# Fitting a nanobody to the helices of an rRNA methyltransferase

How does a binder cover greasy side chains when positive charges sit right beside them? That was the problem on this largely helical surface of ribosomal RNA small subunit methyltransferase A from Methanomicrobia. Burying leucine, isoleucine and valine is favorable, but pulling a neighboring arginine or lysine out of water has a cost.

Target sequence, possibly a single domain: MDVKTILIERGIRATRSLGQYFLIDDRVPSRMVEYAGVERGDVVLEIGAGVGSVTEELERRAKKVYAVEKDRELCALLRERYDGKKSITEVIEGDIMKIELPKFDKVVASIPFSISSAITYKLLLHNEGFGLAVLLYQKEFAQKMTAKPRSKLYGRLSVISQALAEIEILEIVHRDAFYPPPPVKTAIEGEREESRINRG

Starting nanobody (VHH): QVQLQESGGGLVQAGGSLRLSCAASGNTSSLYGIGWYRQAPGKEREFVAAILKNGRTAYADSVKGRFTISRDNAKNTVYLQMNSLKPEDTAVYYCASLYPEYWGQGTQVTVSS

The predicted pose of the binder on its target:
Amino acid sequence: MDVKTILIERGIRATRSLGQYFLIDDRVPSRMVEYAGVERGDVVLEIGAGVGSVTEELERRAKKVYAVEKDRELCALLRERYDGKKSITEVIEGDIMKIELPKFDKVVASIPFSISSAITYKLLLHNEGFGLAVLLYQKEFAQKMTAKPRSKLYGRLSVISQALAEIEILEIVHRDAFYPPPPVKTAIEGEREESRINRG
Amino acid sequence: QVQLQESGGGLVQAGGSLRLSCAASGNTSSLYGIGWYRQAPGKEREFVAAILKNGRTAYADSVKGRFTISRDNAKNTVYLQMNSLKPEDTAVYYCASLYPEYWGQGTQVTVSS
Repeated sequence: MDVKTILIERGIRATRSLGQYFLIDDRVPSRMVEYAGVERGDVVLEIGAGVGSVTEELERRAKKVYAVEKDRELCALLRERYDGKKSITEVIEGDIMKIELPKFDKVVASIPFSISSAITYKLLLHNEGFGLAVLLYQKEFAQKMTAKPRSKLYGRLSVISQALAEIEILEIVHRDAFYPPPPVKTAIEGEREESRINRG
Repeated sequence: QVQLQESGGGLVQAGGSLRLSCAASGNTSSLYGIGWYRQAPGKEREFVAAILKNGRTAYADSVKGRFTISRDNAKNTVYLQMNSLKPEDTAVYYCASLYPEYWGQGTQVTVSS
């Protein structure tokens, strides 16, 4: 996928001040979907679909994809590719923090950096649960989620997230995988819900 | 808007117990959870325990087995039962919501040796 050309042709600005970073290394979406073990029986929630780099990989493997995107112009792009072609992808235009989540089995997402904590808690507290989430975070955020008591990064996020899920940093992603490159590295993180024990 | 108000702090001998209360008012149904933090003199504030919207609990290692967090939904109140208290538990204890984030004013707990 030629992300830079798509953005130029659609008049979409990708600036650091807006926090809009697009995956341009096609190997990253491919590895994210592979880490998630997406199969033909899976319903997958994708948060921050962007230009559809991860969506394209999910289309090849999933039963159904819910692609959530807040930006109207990006949603128009996604709908041109998916809604009119009998695809397995449904584009949901909306704020992930405000919409009611559909039913899904797995999450594969590039998490918006400015609201990472809020989205993480929303997913982990989702009543119907999920088997596996593979999420792209800023590196330090992922390090806080996985931090152990002896680490300087250990705190509320560490304790709460580890109480709700098994969490693993799967891979560090270099800045050059994005356009524009973010100021920091990112990480692919796996979150597996612990055994579904009766909560009440 | 949510308001959080702590109570139950005080002076206690080592090995003793205290129960802290966090009364919540306002739009409390929007909160993802409520937790406790503490700050000893000259130290950074540290996480103690939380009870989440779905009823699950989480504890810092330093308090596991000694502290229990619970919730009374009818009273919109979260409790921290602190047993087997040690002098190092001496701190100002703050109640705070997880998300959105609101903070109480704090209550002093002093554990004498």

Every structure here was computed, and every gain or loss is an estimate from computation rather than a measurement. Numbering runs sequentially along each chain, without an antibody scheme. A script chose the mutations, always on the binder, and each candidate was built from and compared with the running best, initially the starting nanobody.

## CDR1 and the hydrophobic patch

The first candidate combined Y32A and L52M. In CDR1, Y32 had rested against the target's Y121, K122 and L125, while L52 in CDR2 had covered target L125, I160 and L164. The prediction suggested poorer binding. No reliable pose emerged, so there were no new contacts to read. Alanine probably left much of the tyrosine's space empty, although the flexible methionine could also have been responsible.

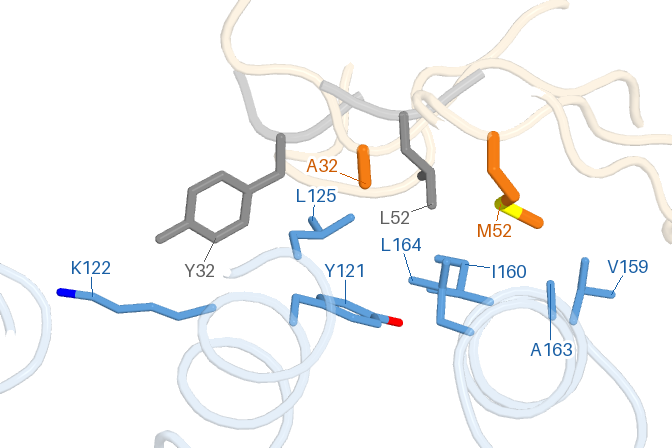
Y32A and L52M near target Y121, K122, L125, I160 and L164, with old side chains in gray, new ones in orange and target residues in blue. Dashes in these pictures mark polar contacts in a single prediction; the description keeps to bonds found in a majority of the models.

Next came Y32R with A58P, replacing that same ring and a small CDR2 residue that lay against target V159 and I160. This binder was predicted to underperform the running best by a wide margin, and its placement was uncertain. Arginine may have been unwelcome near target K122, and proline may have distorted the binder's backbone.

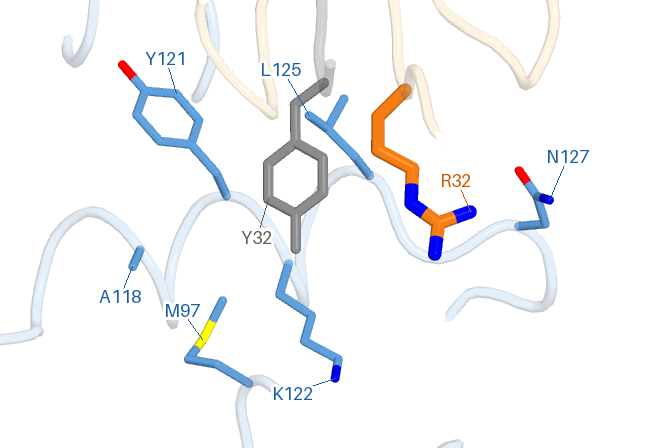
Y32R beside target Y121, K122 and L125.

L52V and N54T shortened the leucine on the hydrophobic patch and replaced an asparagine that only grazed target L125 and L164. This variant was expected to bind less tightly than the running best. V52 kept L125 and L164 but lost I160, and T54 met target N127 as the pose shifted. Binder F47 and A58 reached target A163, and binder R56 formed a salt bridge with target E193. However, binder Y32 left target Y121, and binder Y37 and F47 stopped packing against target R156. The new contacts apparently did not make up for the old ones.

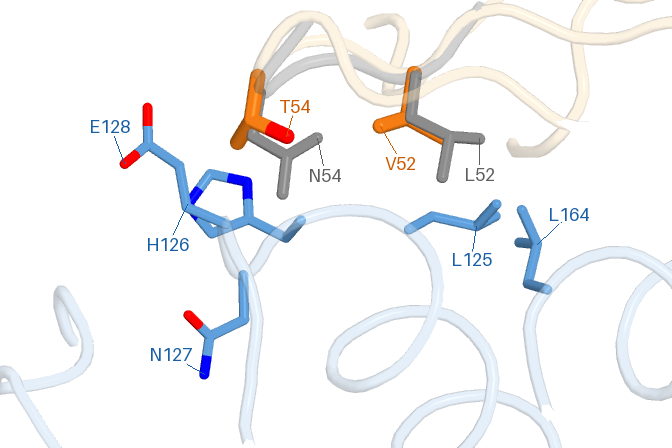
L52V and N54T near target L125, N127 and L164, with the old binder overlaid on the new pose.

Y32V was then paired with L98D in CDR3, where the leucine had nestled against target Y121, R156 and I160. Under these mutations, the modelled interface became far weaker, with no dependable pose. Aspartate might seem a natural partner for R156, but it also put charge where a leucine had covered nonpolar surface, just as valine removed the ring on the other side of Y121.

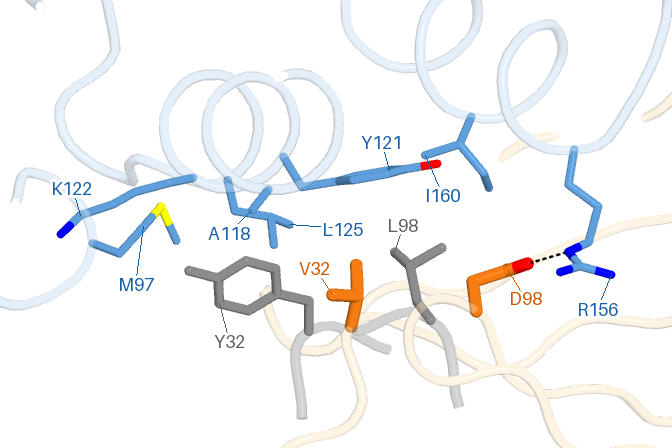
Y32V and L98D among target Y121, K122, L125, R156 and I160.

## CDR2 and its neighbors

N54T returned alongside T57G. Both original residues were peripheral, N54 brushing target L125 and L164, and T57 brushing target A163. The calculation pointed to much poorer binding and could not settle on a pose. Such light contacts did not explain the loss, though glycine may have loosened the binder's own structure.

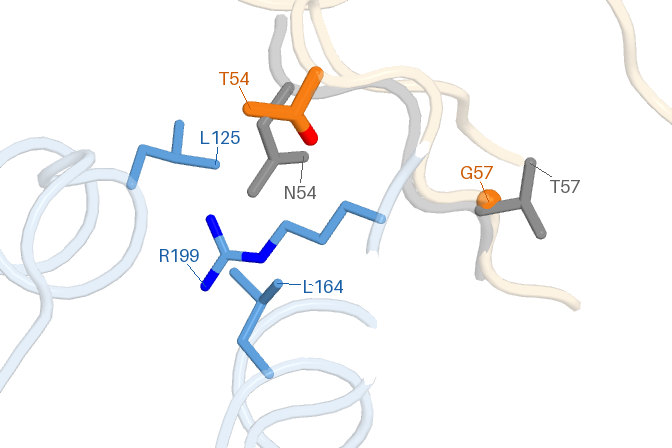
N54T and T57G near target L125, L164 and R199, with the variant overlaid on the earlier pose.

Y32Q and L52R replaced the tyrosine and leucine that shared target L125. The binder bearing them fell far below the running best in the prediction, with no trustworthy placement. A plausible reading was that polar and charged groups made poor covers for the hydrocarbon of target L125, I160 and L164.

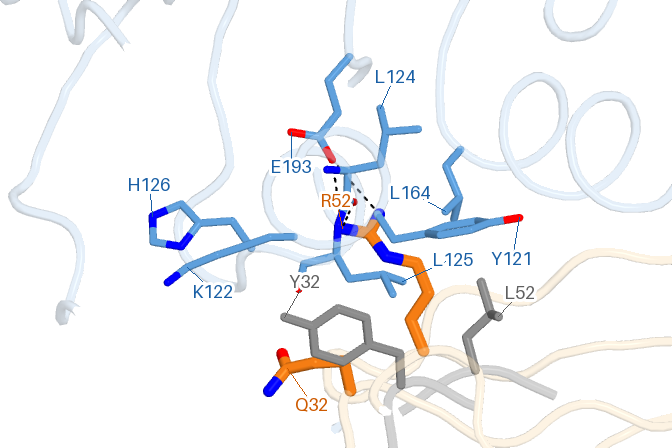
Y32Q and L52R around target Y121, K122, L125 and L164.

A50E and Y59N changed an alanine that touched target I160 and a tyrosine that skimmed target V159. This variant was predicted to bind far more tightly and became the running best. E50 formed a salt bridge with target R156 while still packing against I160, whereas N59 remained marginal. Backbone hydrogen bonds also appeared between binder D61 and target Y154, and between binder A96 and target R156. Glutamate probably suited the spot because its methylenes could lie on isoleucine while its carboxylate met arginine, but its effect was not separated from that of Y59N.

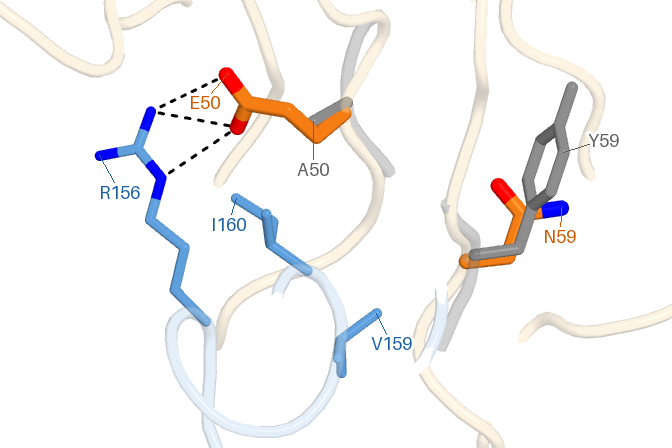
A50E and Y59N beside target R156, V159 and I160.

With E50 and N59 carried forward, the next candidate added G55S and S97Q. G55 had scarcely reached target G200, while S97 in CDR3 had made a backbone hydrogen bond with target R156. The computed interface became much weaker, and the pose was unresolved. Glutamine has the same backbone as serine, so any harm from it presumably came through crowding or a change in loop shape.

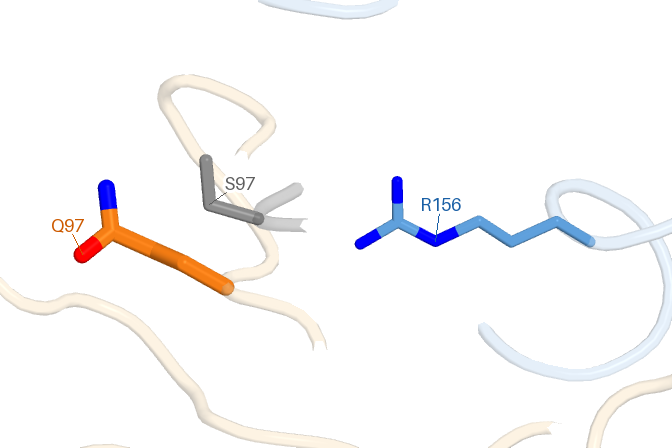
S97Q next to target R156.

T57V and A58W altered the threonine at the edge of target A163 and the alanine that now packed against target V159 alone. Modelling suggested much poorer binding. The nanobody adopted a different pose, with W58 against target D26, R27 and S30 and hydrogen bonded to S30, while V57 made no lasting contact. Tryptophan may not have fitted the original site, so its new contacts belonged to another, less favored arrangement.

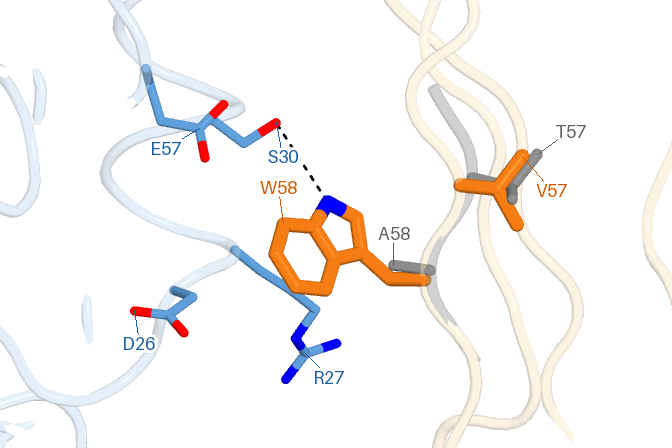
T57V and A58W with target D26, R27 and S30, showing the old binder overlaid on the new pose.

Y32D and T57S exchanged the ring on target Y121, K122 and L125 and trimmed the threonine near target A163. This binder was expected to do far worse than the running best, and no convincing pose was found. Any attraction between aspartate and K122 seemed unable to replace the ring's packing, though the serine could have contributed.

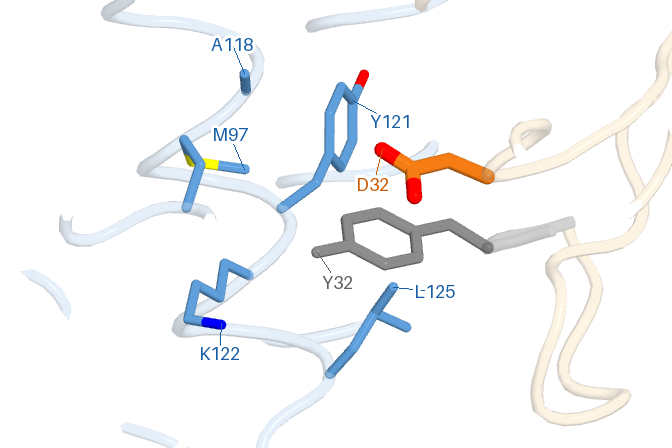
Y32D near target Y121, K122 and L125.

G55E and A58F enlarged two small residues, the glycine bordering target G200 and the alanine on target V159. The variant was predicted to bind far less tightly, with no clear docking arrangement. Together with the proline and tryptophan results, this hinted that position 58 had little tolerance for added bulk or altered shape.

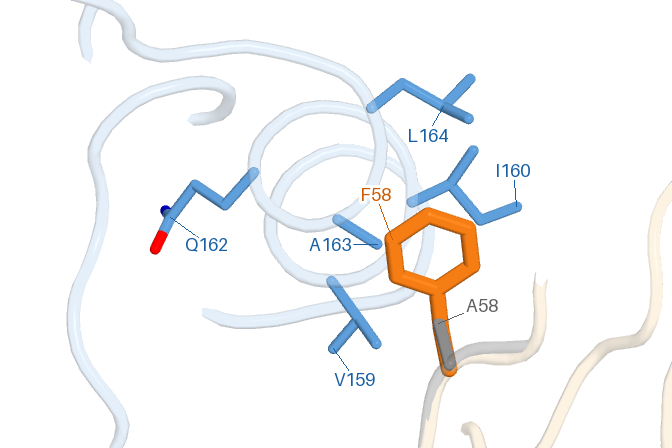
A58F by target V159, I160 and A163, with the variant overlaid on the earlier pose.

## CDR3 and the surface around the arginine

G55Y came with A96P, changing that peripheral glycine and a CDR3 alanine whose backbone hydrogen bonded with target R156. Under this pair, the modelled interface became stronger, and the candidate took over as the running best. P96 kept the hydrogen bond, and Y55 had no persistent target contact. Proline may have stiffened the loop in a useful shape, but the contacts alone did not explain the gain. Tyrosine's acceptance also argued against blaming the earlier position 55 results simply on losing glycine.

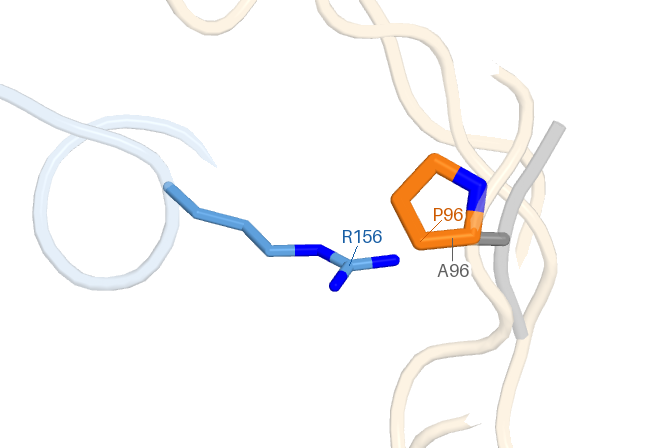
A96P alongside target R156.

On that background, Y32E was combined with L98W. Y32 now reached target M97 as well as Y121, K122 and L125, and L98 still lay against target Y121, R156 and I160. The estimate indicated much poorer binding, without a credible pose. Glutamate likely covered the surface less well than tyrosine, and tryptophan may have overfilled the leucine's space.

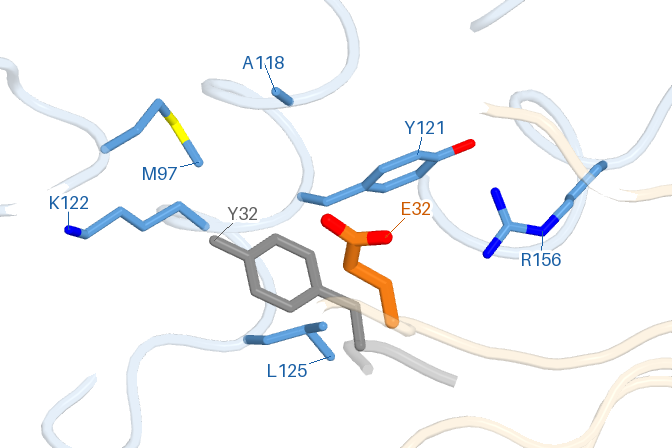
Y32E near target M97, Y121, K122 and L125.

Y32L and E50A replaced the same tyrosine and reverted the glutamate that bridged to target R156 and touched I160. This binder trailed the running best by a large predicted margin. L32 retained only target L125, and A50 kept I160 but had no salt bridge. Binder F47 and A58 gained contact with I160, yet binder P96 and S97 lost their backbone hydrogen bonds to R156, and binder L98 left target Y121. This fitted the idea that E50 organized the contacts around the arginine, although the ring was lost at the same time.

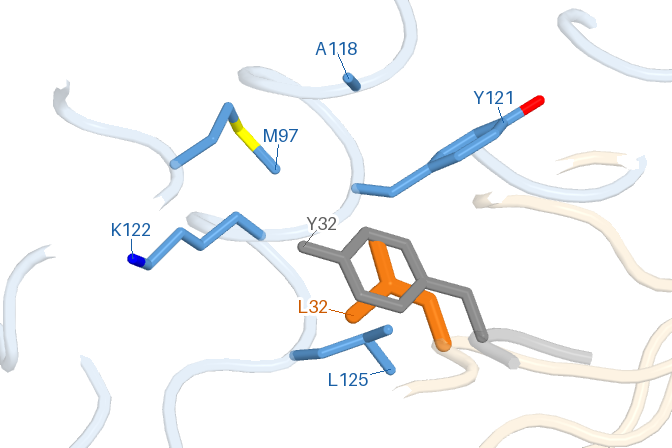
Y32L facing target M97, Y121, K122 and L125.

L98M and Y99I changed the leucine on target Y121, R156 and I160 and the tyrosine on target M97 and A118. The variant was computed to bind far less tightly, and its pose was uncertain. Both replacements were hydrophobic, suggesting that CDR3 needed particular shapes as well as grease.

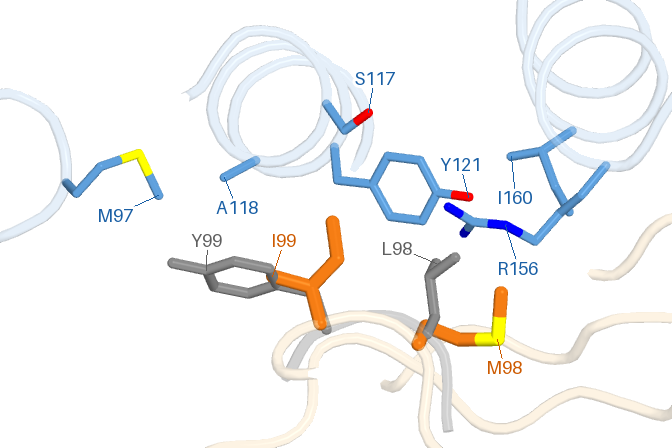
L98M and Y99I among target M97, A118, Y121, R156 and I160.

## The interface as a whole

The best design overall carried A50E, G55Y, Y59N and A96P. It had a confidently modelled interface and was predicted to bind far better than the starting nanobody.

Final sequence: QVQLQESGGGLVQAGGSLRLSCAASGNTSSLYGIGWYRQAPGKEREFVAEILKNYRTANADSVKGRFTISRDNAKNTVYLQMNSLKPEDTAVYYCPSLYPEYWGQGTQVTVSS

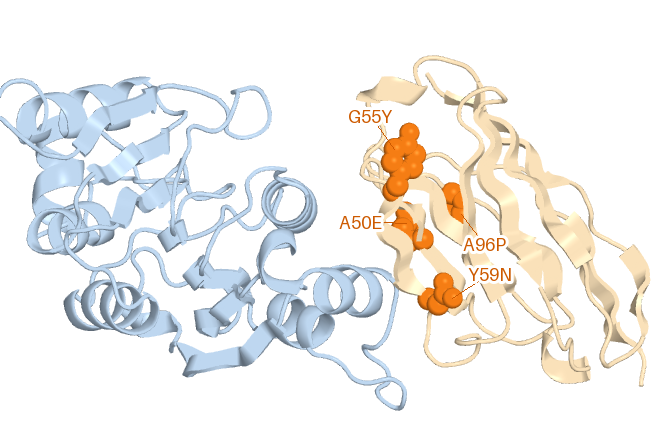
The final complex, with the target in pale blue, the binder in pale orange and side chains differing from the start as orange spheres.

The predictions favored surrounding target R156 with an acidic partner at binder position 50, backbone hydrogen bonds from P96 and S97, and packing from framework Y37 and F47. They also favored retaining the binder's shaped hydrophobic cover: the Y32 ring over target M97, Y121, K122 and L125, L52 over L125, I160 and L164, L98 against Y121 and I160, and Y99 on M97 and A118. At the margins, binder R56 hydrogen bonded to the backbone of target A163, despite lying near the like-charged target R196, and binder D61 met target P149 and Y154.

Mutations always came in pairs, so preferences at single positions remained inferences. With that caveat, the predictions favored keeping position 58 small and avoiding nonaromatic replacements at 32, charge or altered shape at 52 and 98, and casual changes to lightly contacting N54 and T57. Added negative charge looked most useful where it could reach target R156 without giving up existing packing.